Engineer: The target is large ribosomal subunit protein bL25 from Helicobacter pylori: MLEGVIRESITKANAKALKKDGYLIANVYGKGVENVNGAFKLNPFIKYLKEKKHLIFPVKLGDKTFEVVVQEYQKNPVTNELIHVDLLAVTKGVKSKFKVPVKHQGTPVGLKNKGILMLSKKRISVECAPEHLPDHYLVDVTPLDVNESILVRDLEKHENVKILDHDSIAVIGVIKAK

The starting minibinder is: GDDDDDEEVPYESIPPAVRRLFYQLGMGAVDPLGEEVEPDTMTRREIRRNARELLELIPDDEDNRELRAALRRLLQ

Modelled complex:
């Protein structure tokens, strides 16, 4: 479980000092949750994100534990270092809106015909209770030839998960390379 | 070969046409939102594995001659 600290101060000076000491600034918020201004050690946080299997993960700040999803993040544009994350706290049984990443696998047949993948939609908007949230939508692109696409309606259906994106929107396609 | 497999190579040093294929075929990294993104570095093992796979997929014809040559150089 990731453990962080609650910030005593939200000034720019405090944030700069924490970042110098190897911390990532984090805001935790959600329905029925008072906003918590926190920080985590950056390198353990990044390692945890790489190793976790689920979109929702537990964090501890002070005496409280939250189940959270990364909603937004910021990187330093020069160093490419993660500097801030927004963590949405979720509650079992309470519906929320999430964006679920699309993962693809396989090599499209269209590659042989000078095609390239075009990821038109990297995440799918859904509404569900956190216990039903899929961790990703896996799409096999192997059968796709040039000018073919996978649409939102072609995605795997999950019980108790409402897809909010229009079903005719393209998710992944193969286009001819120019 | 095998002696430098663990060497980290800056992603920017990989030819752009090759980087685009690596990214589009799921050979990149994952960001905090779970999205696939271009990594900062790749190991030579990863580069060699990916290059071998691409050489088996990409037609050996005139249109792909330069791309295939770039992939072969990455195997060294």
């Amino acid at each position: 479980m990731l453990e962080g600290v609650i910030r005593e101060s939200i000034t720019k000076a405090n944030a700069k000092a924490l970042k110098k000491d190897g911390y990532l600034i984090a805001n935790v918020y959600g329905k029925g949750v008072e906003n918590v201004n926190g920080a985590f050690k950056l390198n353990p946080f990044i390692k945890y994100l790489k190793e976790k299997k689920h979109l929702i993960f537990p964090v501890k700040l002070g005496d409280k534990t939250f189940e959270v999803v990364v909603q937004e993040y910021q990187k330093n544009p020069v160093t490419n270092e993660l500097i801030h994350v927004d963590l949405l706290a979720v509650t079992k049984g309470v519906k929320s809106k999430f964006k679920v990443p699309v993962k693809h696998q396989g090599t499209p047949v269209g590659l042989k015909n000078k095609g390239i993948l075009m990821l038109s939609k990297k995440r799918i908007s859904v509404e569900c209770a956190p216990e039903h949230l899929p961790d990703h939508y896996l799409v096999d692109v192997t059968p796709l030839d040039v000018n073919e696409s996978i649409l939102v309606r072609d995605l795997e259906k999950h019980e108790n998960v409402k897809i909010l994106d229009h079903d005719s929107i393209a998710v992944i396609g193969v286009i001819k390379a120019k | 070969g095998d002696d430098d497999d663990d060497e980290e190579v800056p992603y920017e040093s990989i030819p752009p046409a090759v980087r685009r294929l690596f990214y589009q075929l799921g050979m990149g990294a994952v960001d905090p939102l779970g999205e696939e993104v271009e990594p900062d570095t790749m190991t030579r093992r990863e580069i060699r594995r990916n290059a071998r796979e691409l050489l088996e997929l990409i037609p050996d014809d005139e249109d792909n001659r330069e791309l295939r040559a770039a992939l072969r150089r990455l195997l060294q």

Analyst: None of these binders has been made or assayed, so every structure and binding effect here is a prediction.

Engineer: Is L33M predicted to improve or worsen binding?

Analyst: Neither; it looks neutral. The binder's L33, in a loop, rests against the target's V70, Q71 and Y73. Methionine keeps those contacts and also reaches R123. Either hydrophobic side chain seems to suit this patch. The starting design remains our template, the best so far.

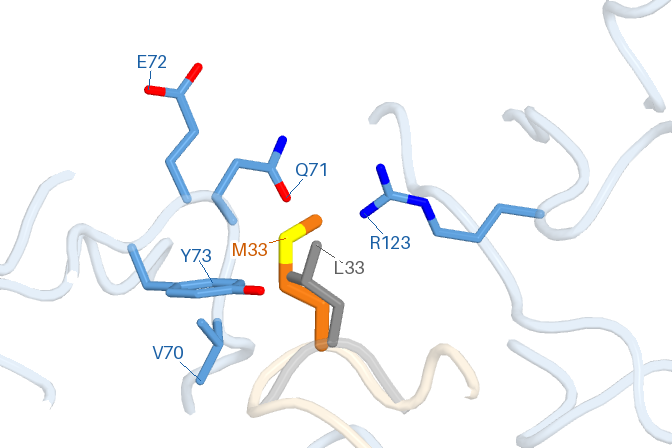
L33M beside target V70, Q71, E72, Y73 and R123, with the old side chain gray, the new one orange and target residues blue. These views use one predicted model apiece and draw its polar contacts as dashes; the text follows the consensus of the predictions, so the two can differ.

Engineer: I'm considering ordering D63E. Should it bind better or worse than the template?

Analyst: About the same, by prediction, so D63 stays. This binder loop residue forms a salt bridge with the target's K114, and glutamate does too. The flexible lysine can probably accommodate either length of acid.

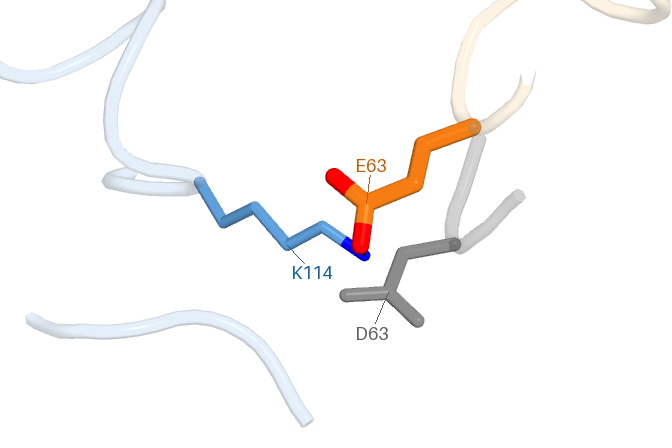
D63E with target K114.

Engineer: With Q24E, would the binder hold on more firmly?

Analyst: No, less firmly in the model. Q24, in the binder's first helix, lies against the target's I116 and L117 and hydrogen-bonds to H104 and the L117 backbone. With glutamate, no reliable bound arrangement emerges. A charge may be costly beside those hydrophobic residues, and glutamate lacks the amide's hydrogen-bond donor. We keep Q24.

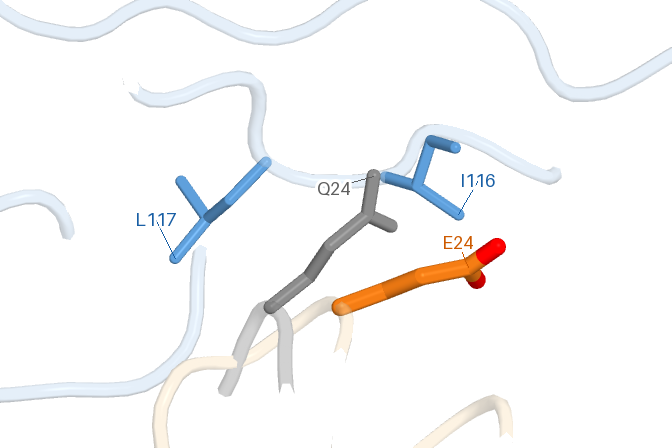
Q24E with target I116 and L117.

Engineer: Does L21I help or hurt predicted binding?

Analyst: It hurts, and is dropped. L21, in the same helix, only grazes the target's L111, yet isoleucine leaves the binder's placement uncertain. So faint a contact doesn't explain that; branching near the backbone might disturb the helix.

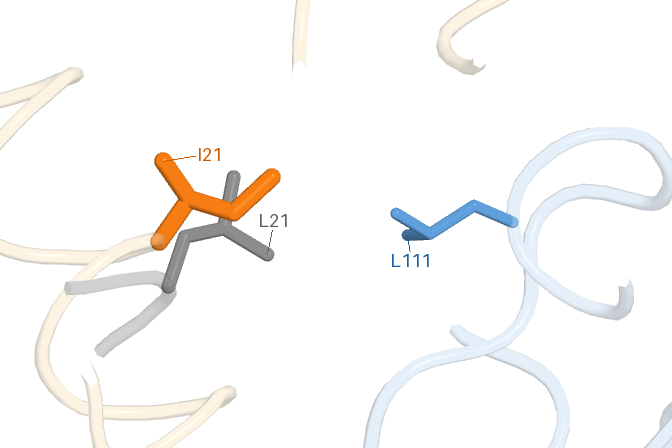
L21I with target L111.

Engineer: If I order P32I, should I expect better or worse binding?

Analyst: Much the same. The binder's loop residue P32 sits against target L49, Y73 and L82. Isoleucine adds V70, and binder L33 reaches R123. However, binder Q24 loses its hydrogen bond to H104, and binder D31 lets go of Y73. Gains and losses may cancel, and the template is unchanged.

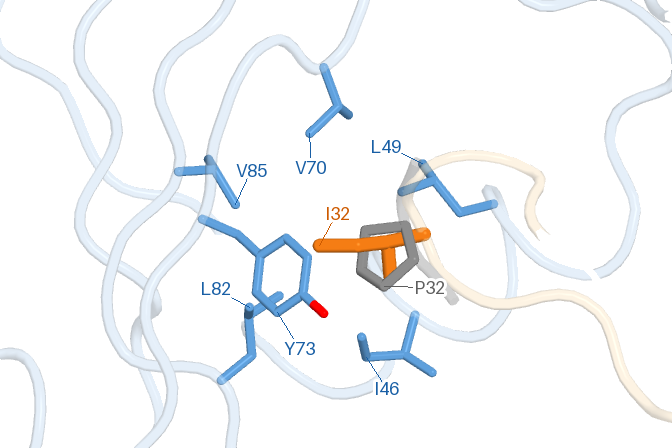
P32I among target I46, L49, V70, Y73, L82 and V85.

Engineer: Would I14L give a firmer hold?

Analyst: No, the modelled hold is about as firm as before. Neither residue makes lasting contact with the target from this binder loop position, and a new contact between binder L33 and target R123 brings no evident benefit. I14 stays.

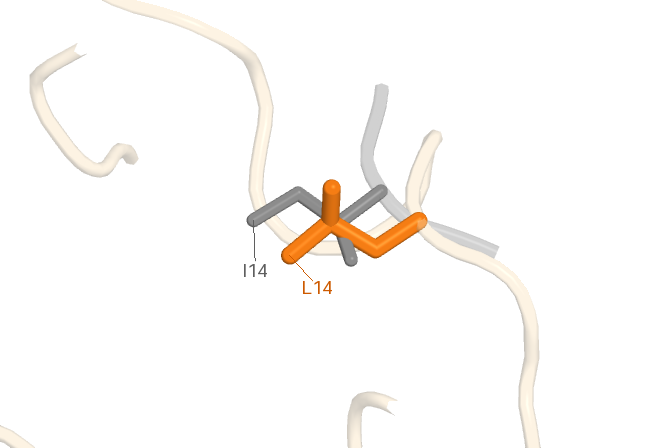
I14L, with no target residue close enough to draw.

Engineer: Can you tell me whether E36I improves or worsens binding?

Analyst: It is predicted to do neither. The binder's loop residue E36 brushes target H104 and K122, whereas isoleucine settles against hydrophobic L119. The binder shifts, bringing its L25 to P108 and L111 and its L33 to L82. Its Q24 loses the H104 bond and some L117 contact, and its D31 loses the Y73 bond. That looks like an even trade, so E36 remains.

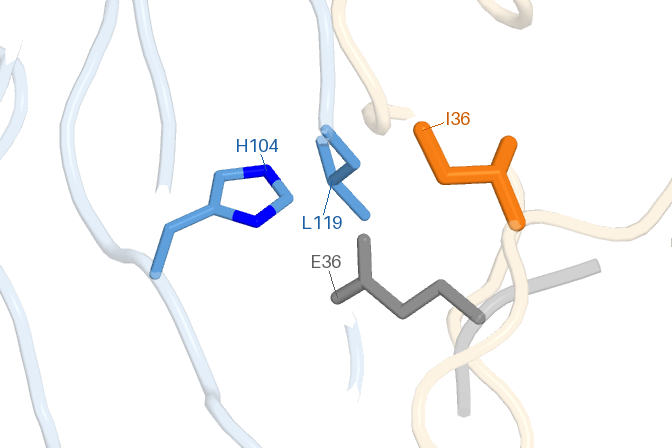
E36I with target H104 and L119.

Engineer: Is Y23E expected to bind better or worse than the template?

Analyst: Worse. Y23, in the binder's first helix, hydrogen-bonds to the target's K122. Glutamate could in principle pair with that lysine, but the model finds no convincing complex. Tyrosine's reach or bulk may matter more than an opposite charge, and we retain it.

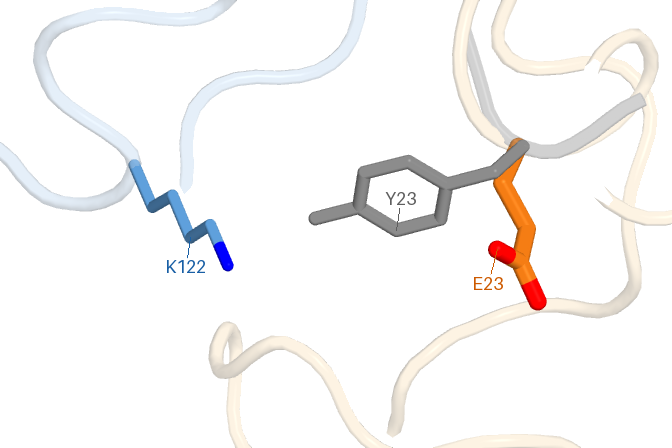
Y23E with target K122.

Engineer: Would the binder grip more firmly with D40Y?

Analyst: No, the predicted grip is weaker. D40, in a binder loop, hydrogen-bonds to the target's N80. With tyrosine, the docking becomes unreliable. The large ring may be unable to reproduce that short polar link, or may unsettle the loop. D40 stays.

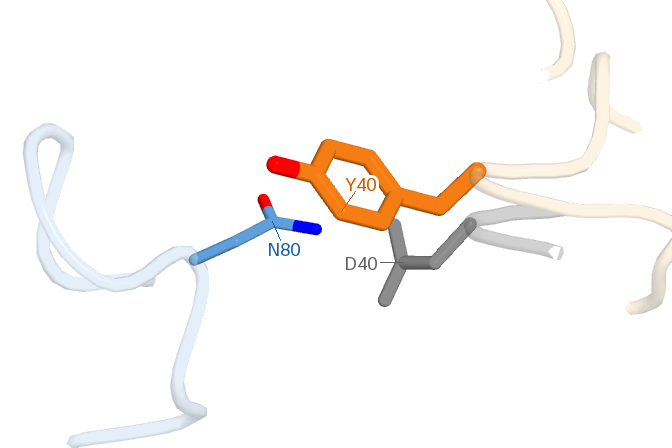
D40Y with target N80.

Engineer: What does L25A do to predicted binding?

Analyst: It improves it. L25, in the binder's first helix, leans on target T107. With alanine the binder shifts, and this position meets L111 instead. Binder Q24 gains a backbone-to-backbone hydrogen bond with L117, binder M27 reaches T107, and binder L33 reaches L82. Q24 gives up its H104 bond and its packing against L117, and binder D31 its Y73 bond. I infer that a smaller side chain lets the helix seat better against the target's strand. L25A becomes the template.

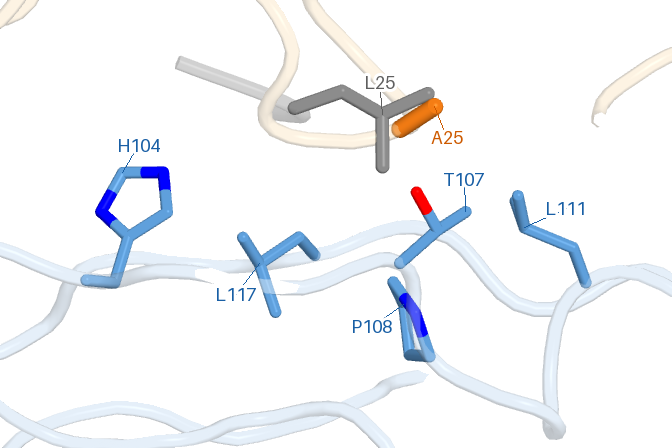
L25A among target H104, T107, P108, L111 and L117.

Engineer: Suppose I order P32H on that template. Better or worse?

Analyst: Better; computed binding improves. In the shifted arrangement, binder P32 touches target L49 and K52. Histidine leaves L49 but stays against K52, hydrogen-bonding to it, including to its backbone. Binder V30 also gains contact with K103. Those polar links may supply something that proline cannot, nor the isoleucine tried on the earlier template. P32H is carried forward with L25A.

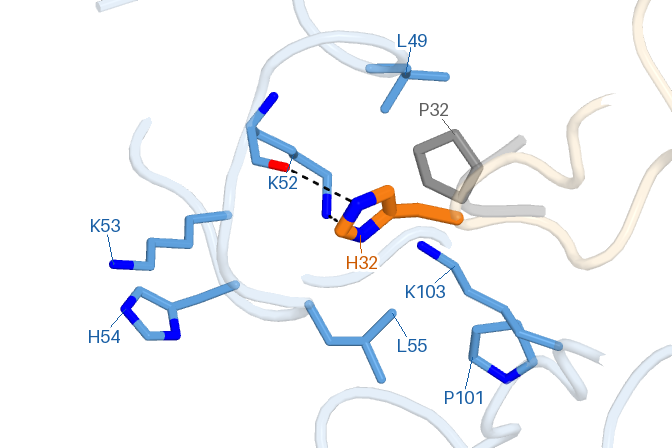
P32H with target L49, K52, K53, H54, L55, P101 and K103.

Engineer: Would Q24H make the hold firmer?

Analyst: No, it is predicted to be about as firm. Like glutamine, histidine at this binder position lies against target I116 and keeps the backbone pairing with L117. Both are polar and largely uncharged, which may be why they are tolerated where glutamate, in the starting design, is not. Q24 stays.

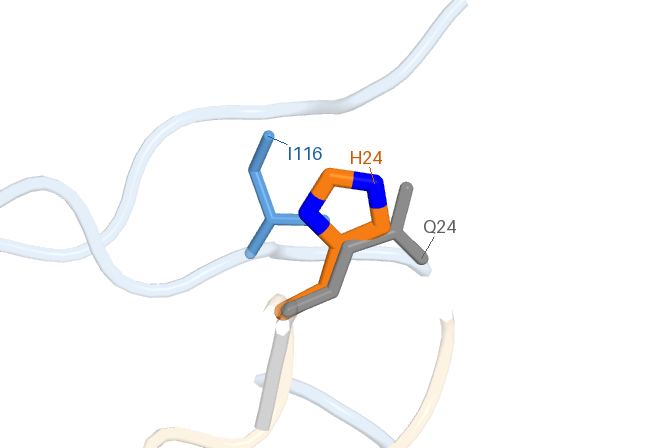
Q24H with target I116.

Engineer: Does G34S improve or worsen binding in the model?

Analyst: It worsens it greatly. The binder's loop residue G34 lightly touches target P101, L119 and K122, and serine adds only a faint contact with V102. Nearby, binder H32 gains L49 but loses a hydrogen bond to K52, and binder V30 leaves K103. The loop may need a backbone shape that glycine adopts most easily. We keep G34.

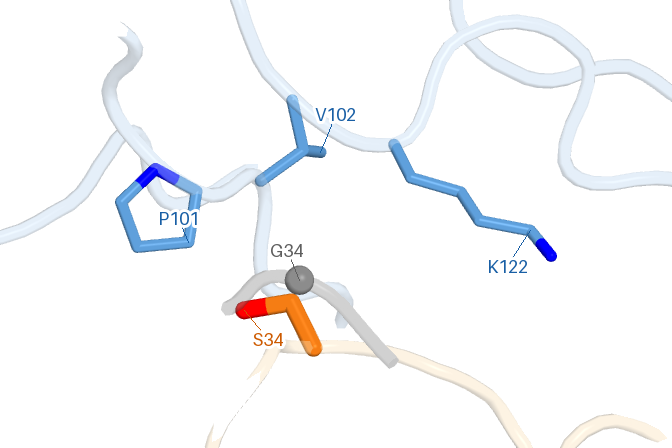
G34S with target P101, V102 and K122.

Engineer: Before ordering G26Q, should I expect it to bind better or worse?

Analyst: Far worse. G26, just past the binder's first helix, hydrogen-bonds through its backbone to target H104. Glutamine loses that bond and only skims G106 and T107. Binder H32 picks up L55, but the binder's Q24 loses its backbone pairing with L117, its A25 leaves L111, and its M27 leaves T107. A long side chain probably cannot fit this close approach, so G26 remains.

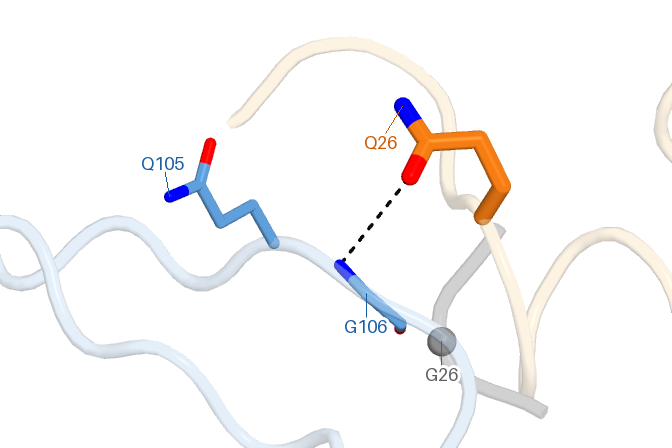
G26Q with target Q105 and G106, the old binder laid onto the new pose.

Engineer: With G28L, would the binder hold the target more firmly?

Analyst: Yes, more firmly, according to the prediction. G28, in the same binder loop, has no persistent target contact. Leucine just brushes H104, while binder M27 loses T107. These contacts don't explain the gain, though leucine might limit the loop's flexibility. G28L joins the template.

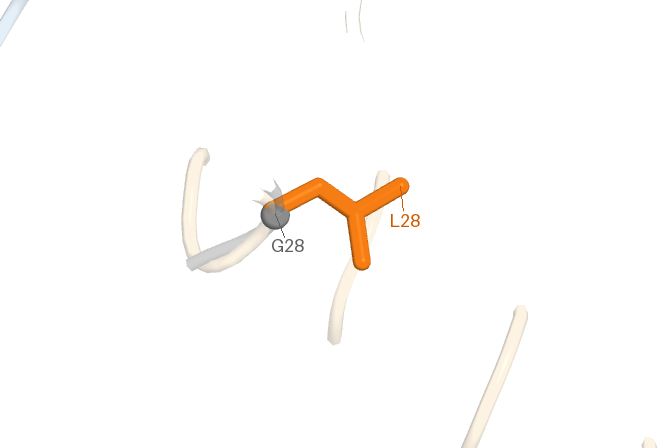
G28L, with no target residue close enough to draw.

Engineer: Is A25S predicted to improve or worsen things?

Analyst: Neither. Serine at this binder helix position touches target L111 as alanine does, although binder L33 loses L82. Together with alanine's advantage over leucine, this suggests that small size matters more here than hydrophobicity. A25 stays.

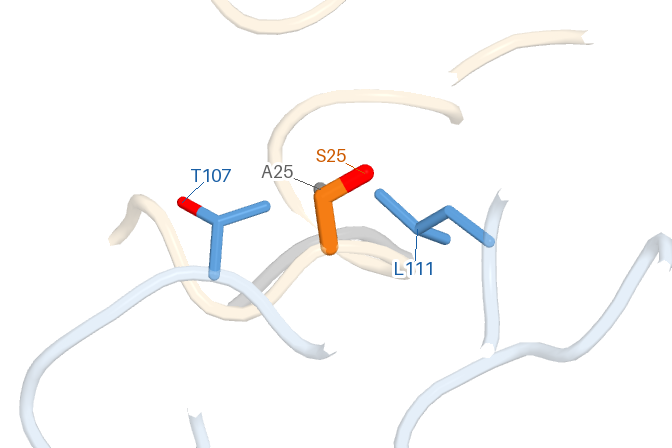
A25S with target T107 and L111.

Engineer: And if I order L33P, is binding expected to be better or worse?

Analyst: Much worse, so we keep leucine. Binder L33 covers target V70, Y73 and L82, and with proline no dependable binding arrangement appears. Proline lacks the reach of leucine or methionine and constrains the backbone; either could spoil the fit.

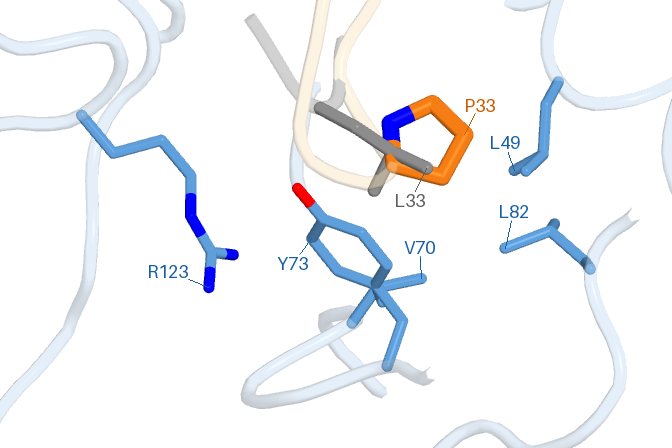
L33P with target L49, V70, Y73, L82 and R123.

Engineer: Which design comes out best overall?

Analyst: L25A+G28L+P32H, which has a confidently modelled interface and is predicted to bind far better than the start. Its sequence is: GDDDDDEEVPYESIPPAVRRLFYQAGMLAVDHLGEEVEPDTMTRREIRRNARELLELIPDDEDNRELRAALRRLLQ

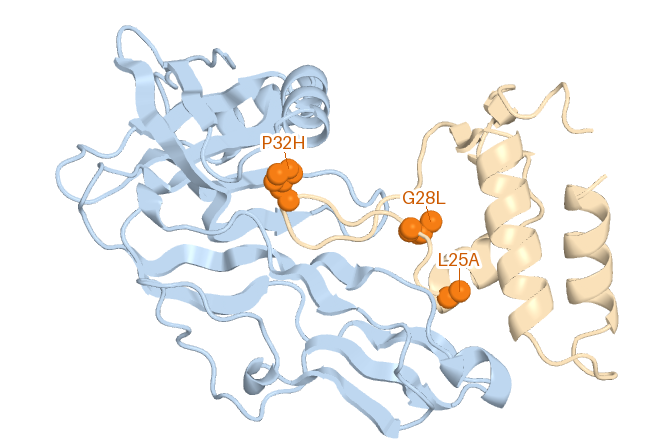
The final complex, with the target pale blue, the binder pale orange and side chains that differ from the start as orange spheres.

Engineer: So what does this target want from a binder?

Analyst: The predictions favor a close backbone fit, with binder Q24 paired to target L117 and binder G26 bonded to H104. That goes with an uncharged polar residue at binder position 24, a small one at 25 and glycine at 26. In the following loop, they favor leucine at 28, histidine at 32 for the target's K52, leucine or methionine at 33 for the V70 and Y73 patch, and glycine at 34.

They also favor an acid at binder position 63, facing target K114. Other contacts in the final model are not probed by mutation: the binder's D61 and E35 form salt bridges with K114 and K122, its V30 meets K103, and its second helix rests on T107 and L111 through E53 and L57.

The mutations to avoid, on these predictions, are above all G26Q, L33P and G34S, then Q24E. L21I, Y23E and D40Y also weaken predicted binding in the starting design, although those binder positions are not among the final model's main contacts.